A patch of leucines and phenylalanines bordered by polar and acidic groups poses a problem of chemical bookkeeping. Covering the nonpolar side chains releases water and favors association, but any polar group buried along with them needs a new partner. The site considered here, formed by helices and loops of a carrier domain-containing protein, had this mixed character, and the binder was a nanobody of 116 residues.

Target sequence: MTDRPHINDAVKRLVVRESRISVDPGTIDDLEPLNGDLLRVNSLGFLGMLVRLEDELDVMLPDDIFAGRAFTTVADLVDVVVDLVKEES

Starting nanobody: QVQLVESGGGLVRTGGSLRLSCAASGSVSGFSVFKWYRQAPGLQREWIATIVSAIPPDYASSVEGRFTGSRENEETVYLYLNNLEPEDTAVYYCEVIDVRSGVSYWGQGTQVTVSS

Structure prediction before any mutation:
Amino acid sequence: MTDRPHINDAVKRLVVRESRISVDPGTIDDLEPLNGDLLRVNSLGFLGMLVRLEDELDVMLPDDIFAGRAFTTVADLVDVVVDLVKEES
Amino acid sequence: QVQLVESGGGLVRTGGSLRLSCAASGSVSGFSVFKWYRQAPGLQREWIATIVSAIPPDYASSVEGRFTGSRENEETVYLYLNNLEPEDTAVYYCEVIDVRSGVSYWGQGTQVTVSS
């Protein structure tokens, strides 16, 4: 099941894990910055998290996922993944 | 196979600036990380920056505020060296790491020399 709510849940679980914080992922706002006061996803951790996301969702994200884009919030990442999963299927 | 070529090094006076570049000559995955290192004579190689196209770079505290990294595209990154001091004299290397495979490639380095 690779729909938006599932992807949103997976991303929120992974950003909490990567930030090493004790927060219920379900409480994370979609507009929460990936690297800010609450979440601490740095550049290397970001790519590692995407690889885990591929494994969890059983998808292969294209190599050009980042072409000309910046990822600031949880929603930014979820939006791109949703669009790419739809193109993949 | 990816081959990296660093360039932009040279001789500058204290307080000067340089722009280093690191260019890959093969296909580089969008799931790749570029890192900058330097090695001064007689010292161990020191990590100084990590560059990913999607989020701001990370820097070592020794260079934060003076050095700025950027990614031109999937195959090319820059490192802007500002307010250079003699202690910044080193060979600067870049590394690219494919996060999916764990395979990495290194460049041959570019010499930066800062004179008083």

All the structures and binding effects that follow were computed, and however reasonable they seem, none was measured. Residues are numbered sequentially along each chain, without an antibody numbering scheme. The starting nanobody, which served as the initial running best, could not be placed reliably on the target, so none of its residues had known contacts.

The first design made the change S53N in the binder's CDR2 loop, replacing a small hydroxyl side chain with an amide. Predicted binding stayed about the same, and the change was set aside. The binder's position remained uncertain, so any contact made by the amide was unknown.

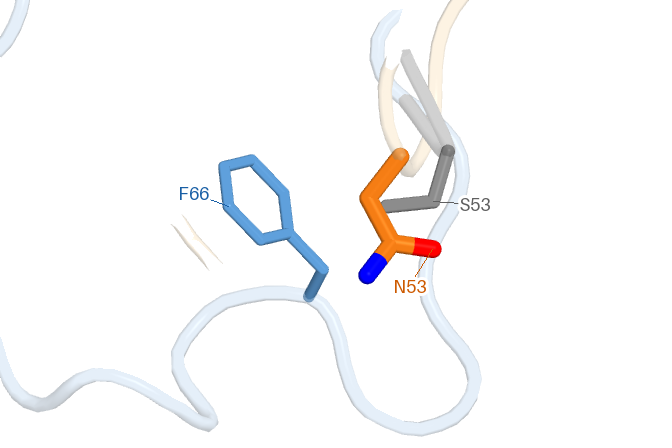
S53N is shown near target F66, with the old side chain gray, the new one orange and the target's residues blue. Each close-up shows one of several predicted models, with close polar atoms joined by dashes; some don't hold up in repeat predictions, and the text doesn't count them.

V52Y put a large aromatic ring in place of the neighboring valine of CDR2. This design was predicted to bind worse than the running best. Tyrosine needs much more room than valine, but without a dependable model of the complex, crowding was only a guess.

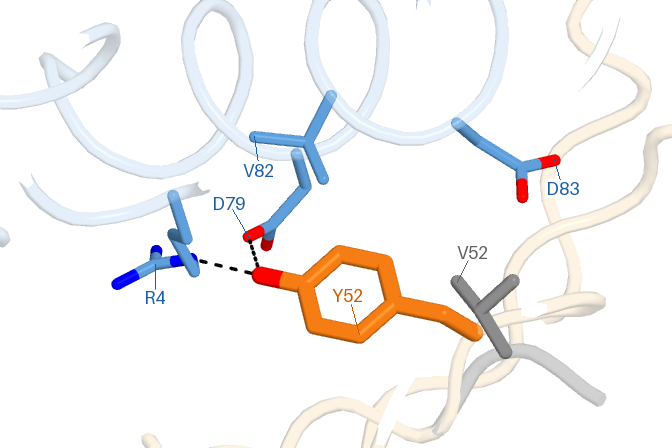
V52Y is shown with target R4, D79, V82 and D83, the old binder laid onto the new pose.

F31Y+I55N added a hydroxyl to a CDR1 ring and exchanged a CDR2 isoleucine for an amide. The pair was predicted to bind worse. Both changes made nonpolar positions more polar, but no contacts could be assigned and neither could be blamed individually.

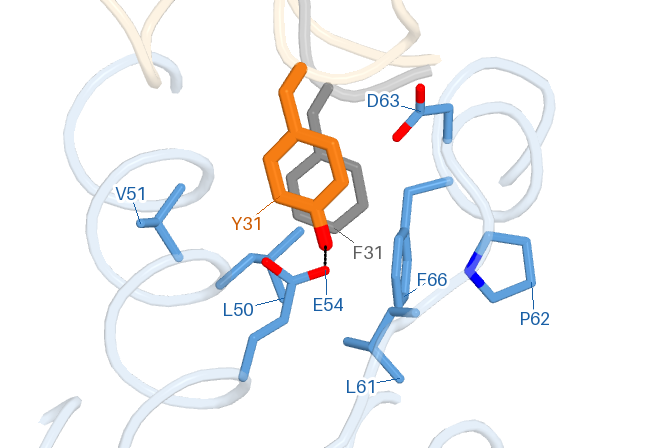
F31Y is shown among target L50, V51, E54, L61 and F66.

G30K gave a CDR1 glycine a long, positively charged side chain. The prediction was for worse binding, again with no settled orientation. Glycine permits backbone angles that other residues resist, so the loop may have lost a useful shape.

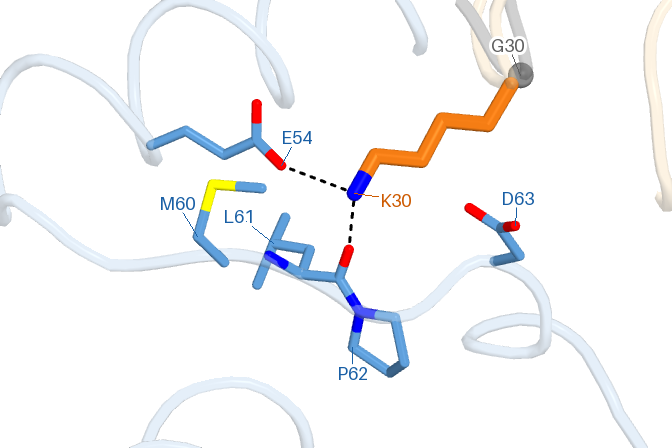
G30K is shown with target E54, M60, L61, P62 and D63, the old binder laid onto the new pose.

F31N replaced the CDR1 phenylalanine with a small polar residue. It was predicted to bind worse than the running best. No trustworthy contacts emerged, although the result was consistent with a preference for a nonpolar side chain at this position.

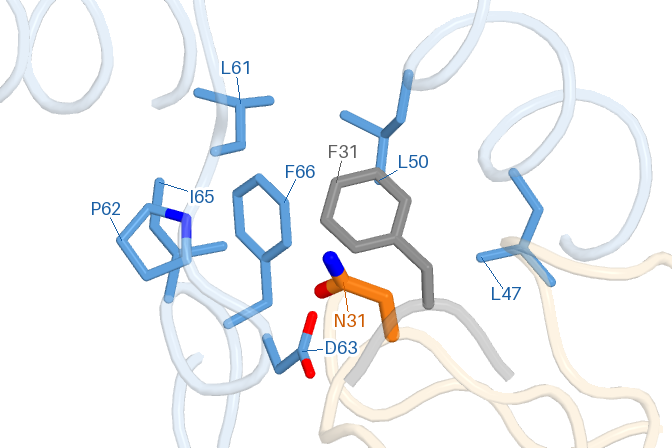
F31N is shown near target L47, L50, L61, D63 and F66.

D58R reversed a charge in CDR2 and lengthened the side chain. Worse binding was predicted here too. The complex remained ill defined, leaving open whether losing the carboxylate or gaining the arginine mattered more.

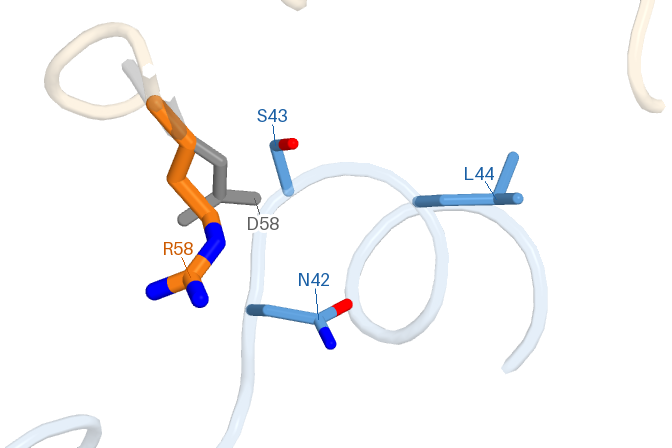
D58R is shown beside target N42, S43 and L44.

A54D introduced a carboxylate where CDR2 had carried only a methyl group. The design was predicted to bind worse. A charge is costly to bury against nonpolar surface, but there was no reliable geometry to confirm that explanation.

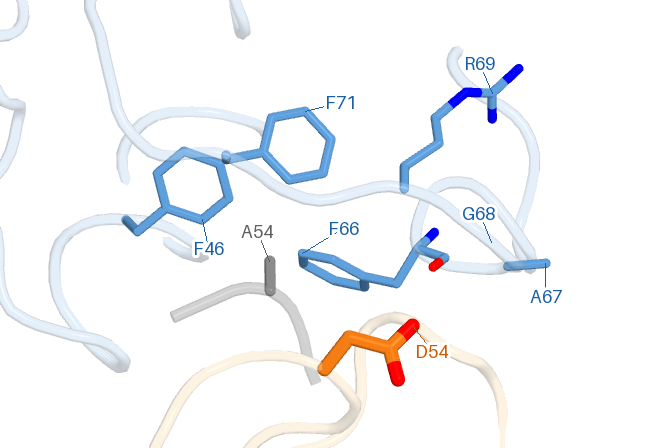
A54D is shown with target F46, F66, R69 and F71.

I55N+R100N placed amides at a nonpolar position in CDR2 and a charged one in CDR3. Together they were predicted to bind worse, and the binder still had no definite placement. Both designs containing I55N had now fared poorly, though each included a second change that could have been responsible.

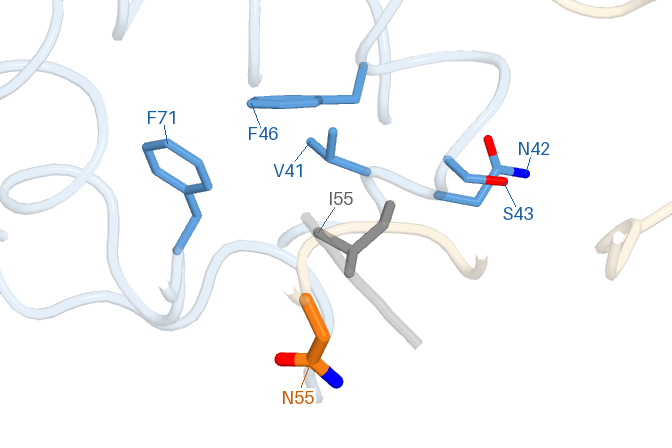
I55N is shown with target V41, N42, S43, F46 and F71.

S29N+R100G enlarged a CDR1 serine and removed the CDR3 arginine side chain altogether. This combination was also predicted to bind worse. Lost charge or added loop flexibility might have contributed, but no dependable contacts were available to say.

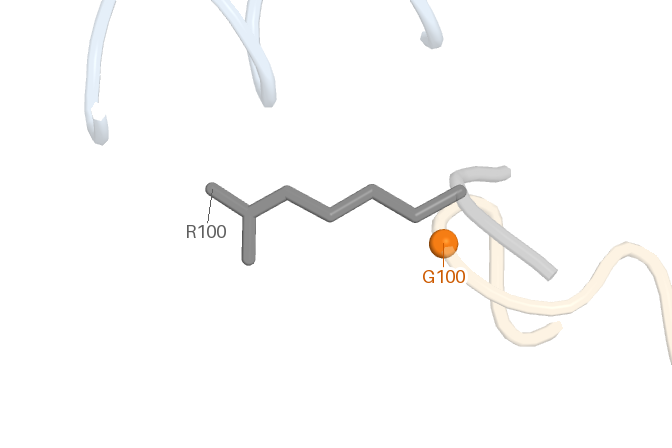
R100G is shown with the old binder laid onto the new pose and no target residue close enough to be drawn.

A54P+D58A constrained the CDR2 backbone with a proline and cut the aspartate back to a methyl group. The result was predicted to bind worse than the running best. With the binding mode unresolved, the effects on loop shape and charge could not be separated.

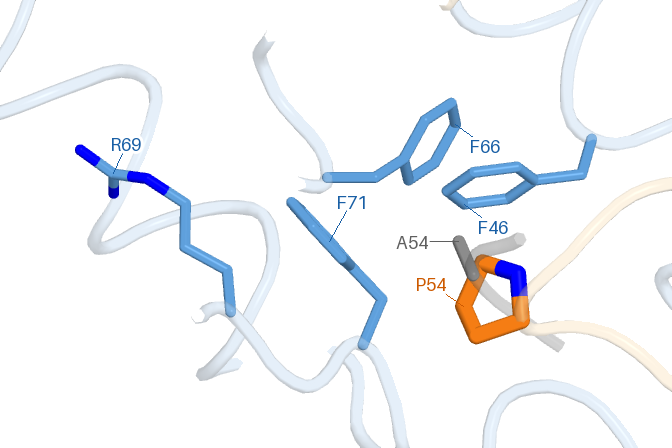
A54P is shown near target F46, F66, R69 and F71.

S53I+P56Q made one CDR2 position nonpolar and freed another from its proline ring. Predicted binding was essentially unchanged, so the starting nanobody remained the running best. The complex was no better defined, and the two changes could have been individually harmless or mutually offsetting.

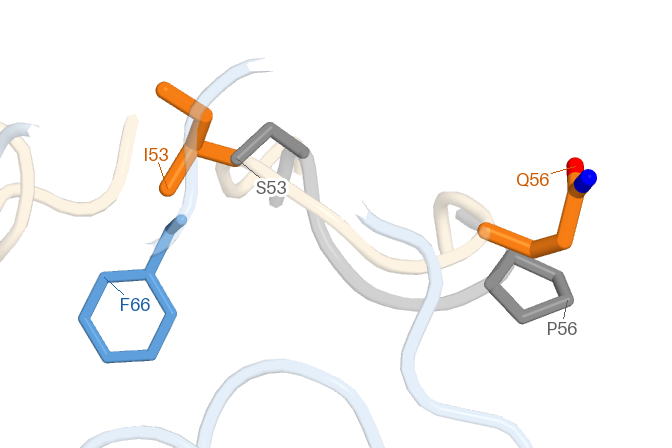
P56Q and S53I are shown with target F66.

I55Y+V99K exchanged the CDR2 isoleucine for tyrosine and a CDR3 valine for lysine, neither old residue having any established contact. This design was predicted to bind better and became the running best. The nanobody now took up a credible position on the target. Its Y55 lay against target L34, V41, N42, S43 and F46 and formed a hydrogen bond to the backbone of V41, while its K99 rested on target L47.

Tyrosine plausibly suited this spot because its ring could cover nonpolar surface while its hydroxyl could satisfy a backbone group. Lysine, for its part, has a hydrocarbon stem that can lie along a leucine. The contacts of Y55 were suggestive, but the improvement belonged to the pair, and both changes were carried forward.

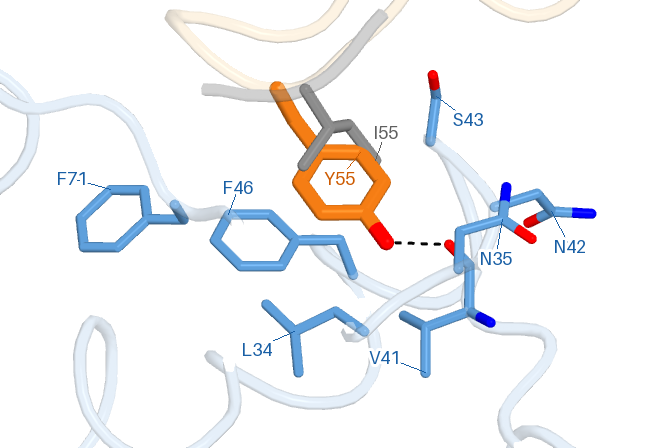
I55Y is shown with target L34, V41, N42, S43 and F46.

F31M+S53N altered CDR1 and CDR2 of this new running best. The binder's F31 had touched target L47, L50, V51, E54 and L61, whereas its S53 had only grazed target F66. The design was predicted to bind far better, and both changes were kept. M31 now met target L50 and F66, and N53 made fuller contact with F66. Elsewhere, binder R100 gained a salt bridge to target D63, and binder T50 lost contact with target L44.

Methionine is nonpolar but more flexible than phenylalanine, and it may have let the loops settle more comfortably around target F66 despite touching fewer residues. S53N alone had made little difference in the starting nanobody, but that was a different background, so the credit could not simply be handed to F31M.

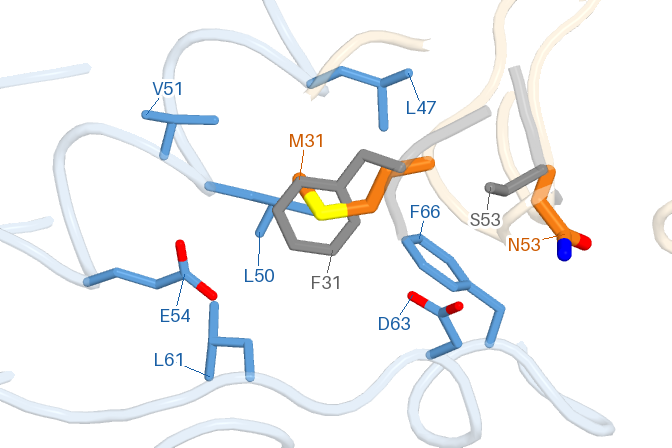
F31M and S53N are shown with target L47, L50, V51, D63 and F66.

S32N+D58V replaced a CDR1 serine that lightly brushed target L47 and a CDR2 aspartate with a more developed role. Binder D58 had lain against target N42 and formed hydrogen bonds to both the backbone and the side chain of target S43. Far worse binding was predicted, and the nanobody could no longer be positioned with confidence. A valine side chain cannot form those hydrogen bonds, which offered a likely explanation, though the larger residue at position 32 may also have interfered.

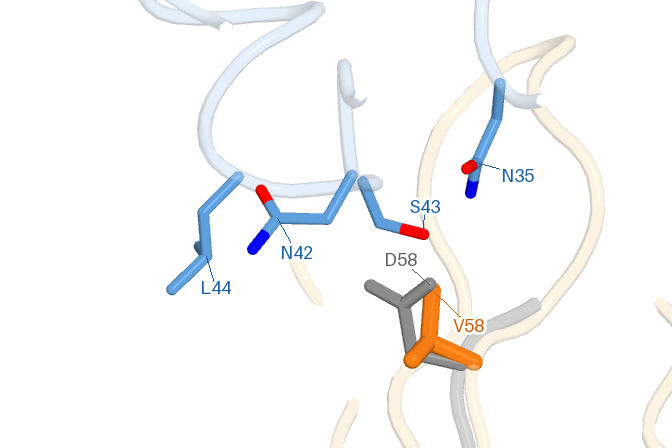
D58V is shown with target N35, N42, S43 and L44, the variant laid onto the earlier design's pose.

S32K+D58S changed the same two binder residues, the serine beside target L47 and the aspartate bonded to target S43. It was predicted to bind far worse than the running best, and again the defined binding mode disappeared. Serine can form hydrogen bonds, but it is shorter than aspartate and uncharged, so it may have been unable to hold S43 in the same way. A specific need for the carboxylate would fit the poor results with arginine, alanine, valine and serine at position 58. Only arginine was tried alone, however, and here the lysine at position 32 was another possible cause.

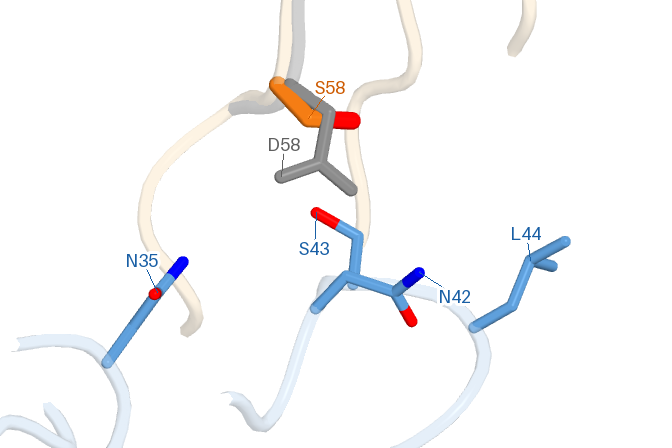
D58S is shown with target N35, N42, S43 and L44, the variant laid onto the earlier design's pose.

K99F replaced the CDR3 lysine, which had touched only target L47, with an aromatic ring. This design was predicted to bind far better and became the running best. F99 spread across target L44, L47, G48 and V51. Because it was the sole change, the gain could be assigned to it. The ring probably covered this nonpolar helical face more completely than lysine, with target G48 leaving room for a close approach and no charge to accommodate.

Other contacts shifted as well. Binder M31 moved from target L50 to L47, and binder R100 lost its salt bridge to target D63. An unfavorable approach between binder E74 and that same aspartate also disappeared, which may have helped.

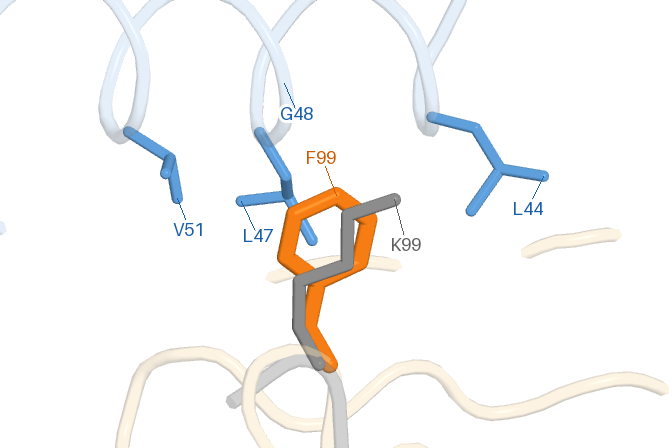
K99F is shown against target L44, L47, G48 and V51.

The best design overall therefore carried F31M+S53N+I55Y+V99F, with position 99 having passed through lysine. It was predicted to bind far better than the starting nanobody, through a confidently modelled interface.

Final nanobody: QVQLVESGGGLVRTGGSLRLSCAASGSVSGMSVFKWYRQAPGLQREWIATIVNAYPPDYASSVEGRFTGSRENEETVYLYLNNLEPEDTAVYYCEVIDFRSGVSYWGQGTQVTVSS

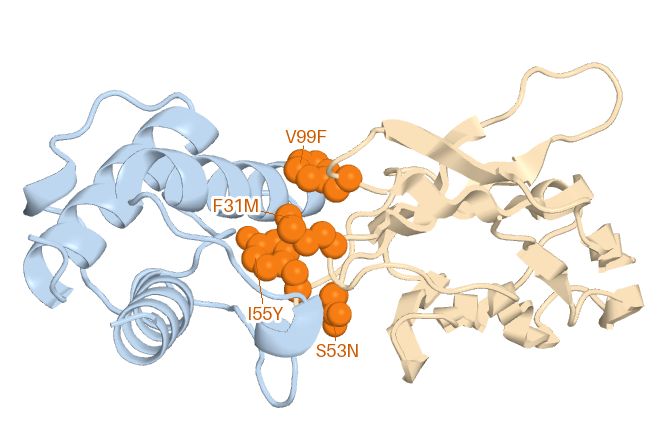
The whole final complex is shown with the target pale blue, the binder pale orange and the side chains that differ from the start as orange spheres.

For this target, the predictions favored broad nonpolar coverage secured by well-placed polar bonds. The clearest preference was for phenylalanine over lysine at binder position 99, facing the helical surface from target L44 to V51. Tyrosine at position 55 reached target L34, F46 and F71 while bonding to the backbone of V41. A flexible, nonpolar methionine at position 31 covered target L47 and F66, and asparagine at position 53 also met F66. Among the original binder residues, V33 and V52 added contact with target L44 and L47, respectively, and A54 lay against F66 and F71 with a backbone hydrogen bond to the latter. The polar framework came from binder D58 and the P56 backbone bonding to target S43, the G30 backbone bonding to target D63, and R100 pairing with target E54.

The predictions argued against lysine at binder position 30, asparagine at 31, tyrosine at 52 and aspartate at 54, although these were tried only in the starting nanobody, whose placement was uncertain. They also favored keeping D58, S32 and R100, with the caution that the last two were never changed alone. The steepest predicted losses came from replacing S32 and D58 together.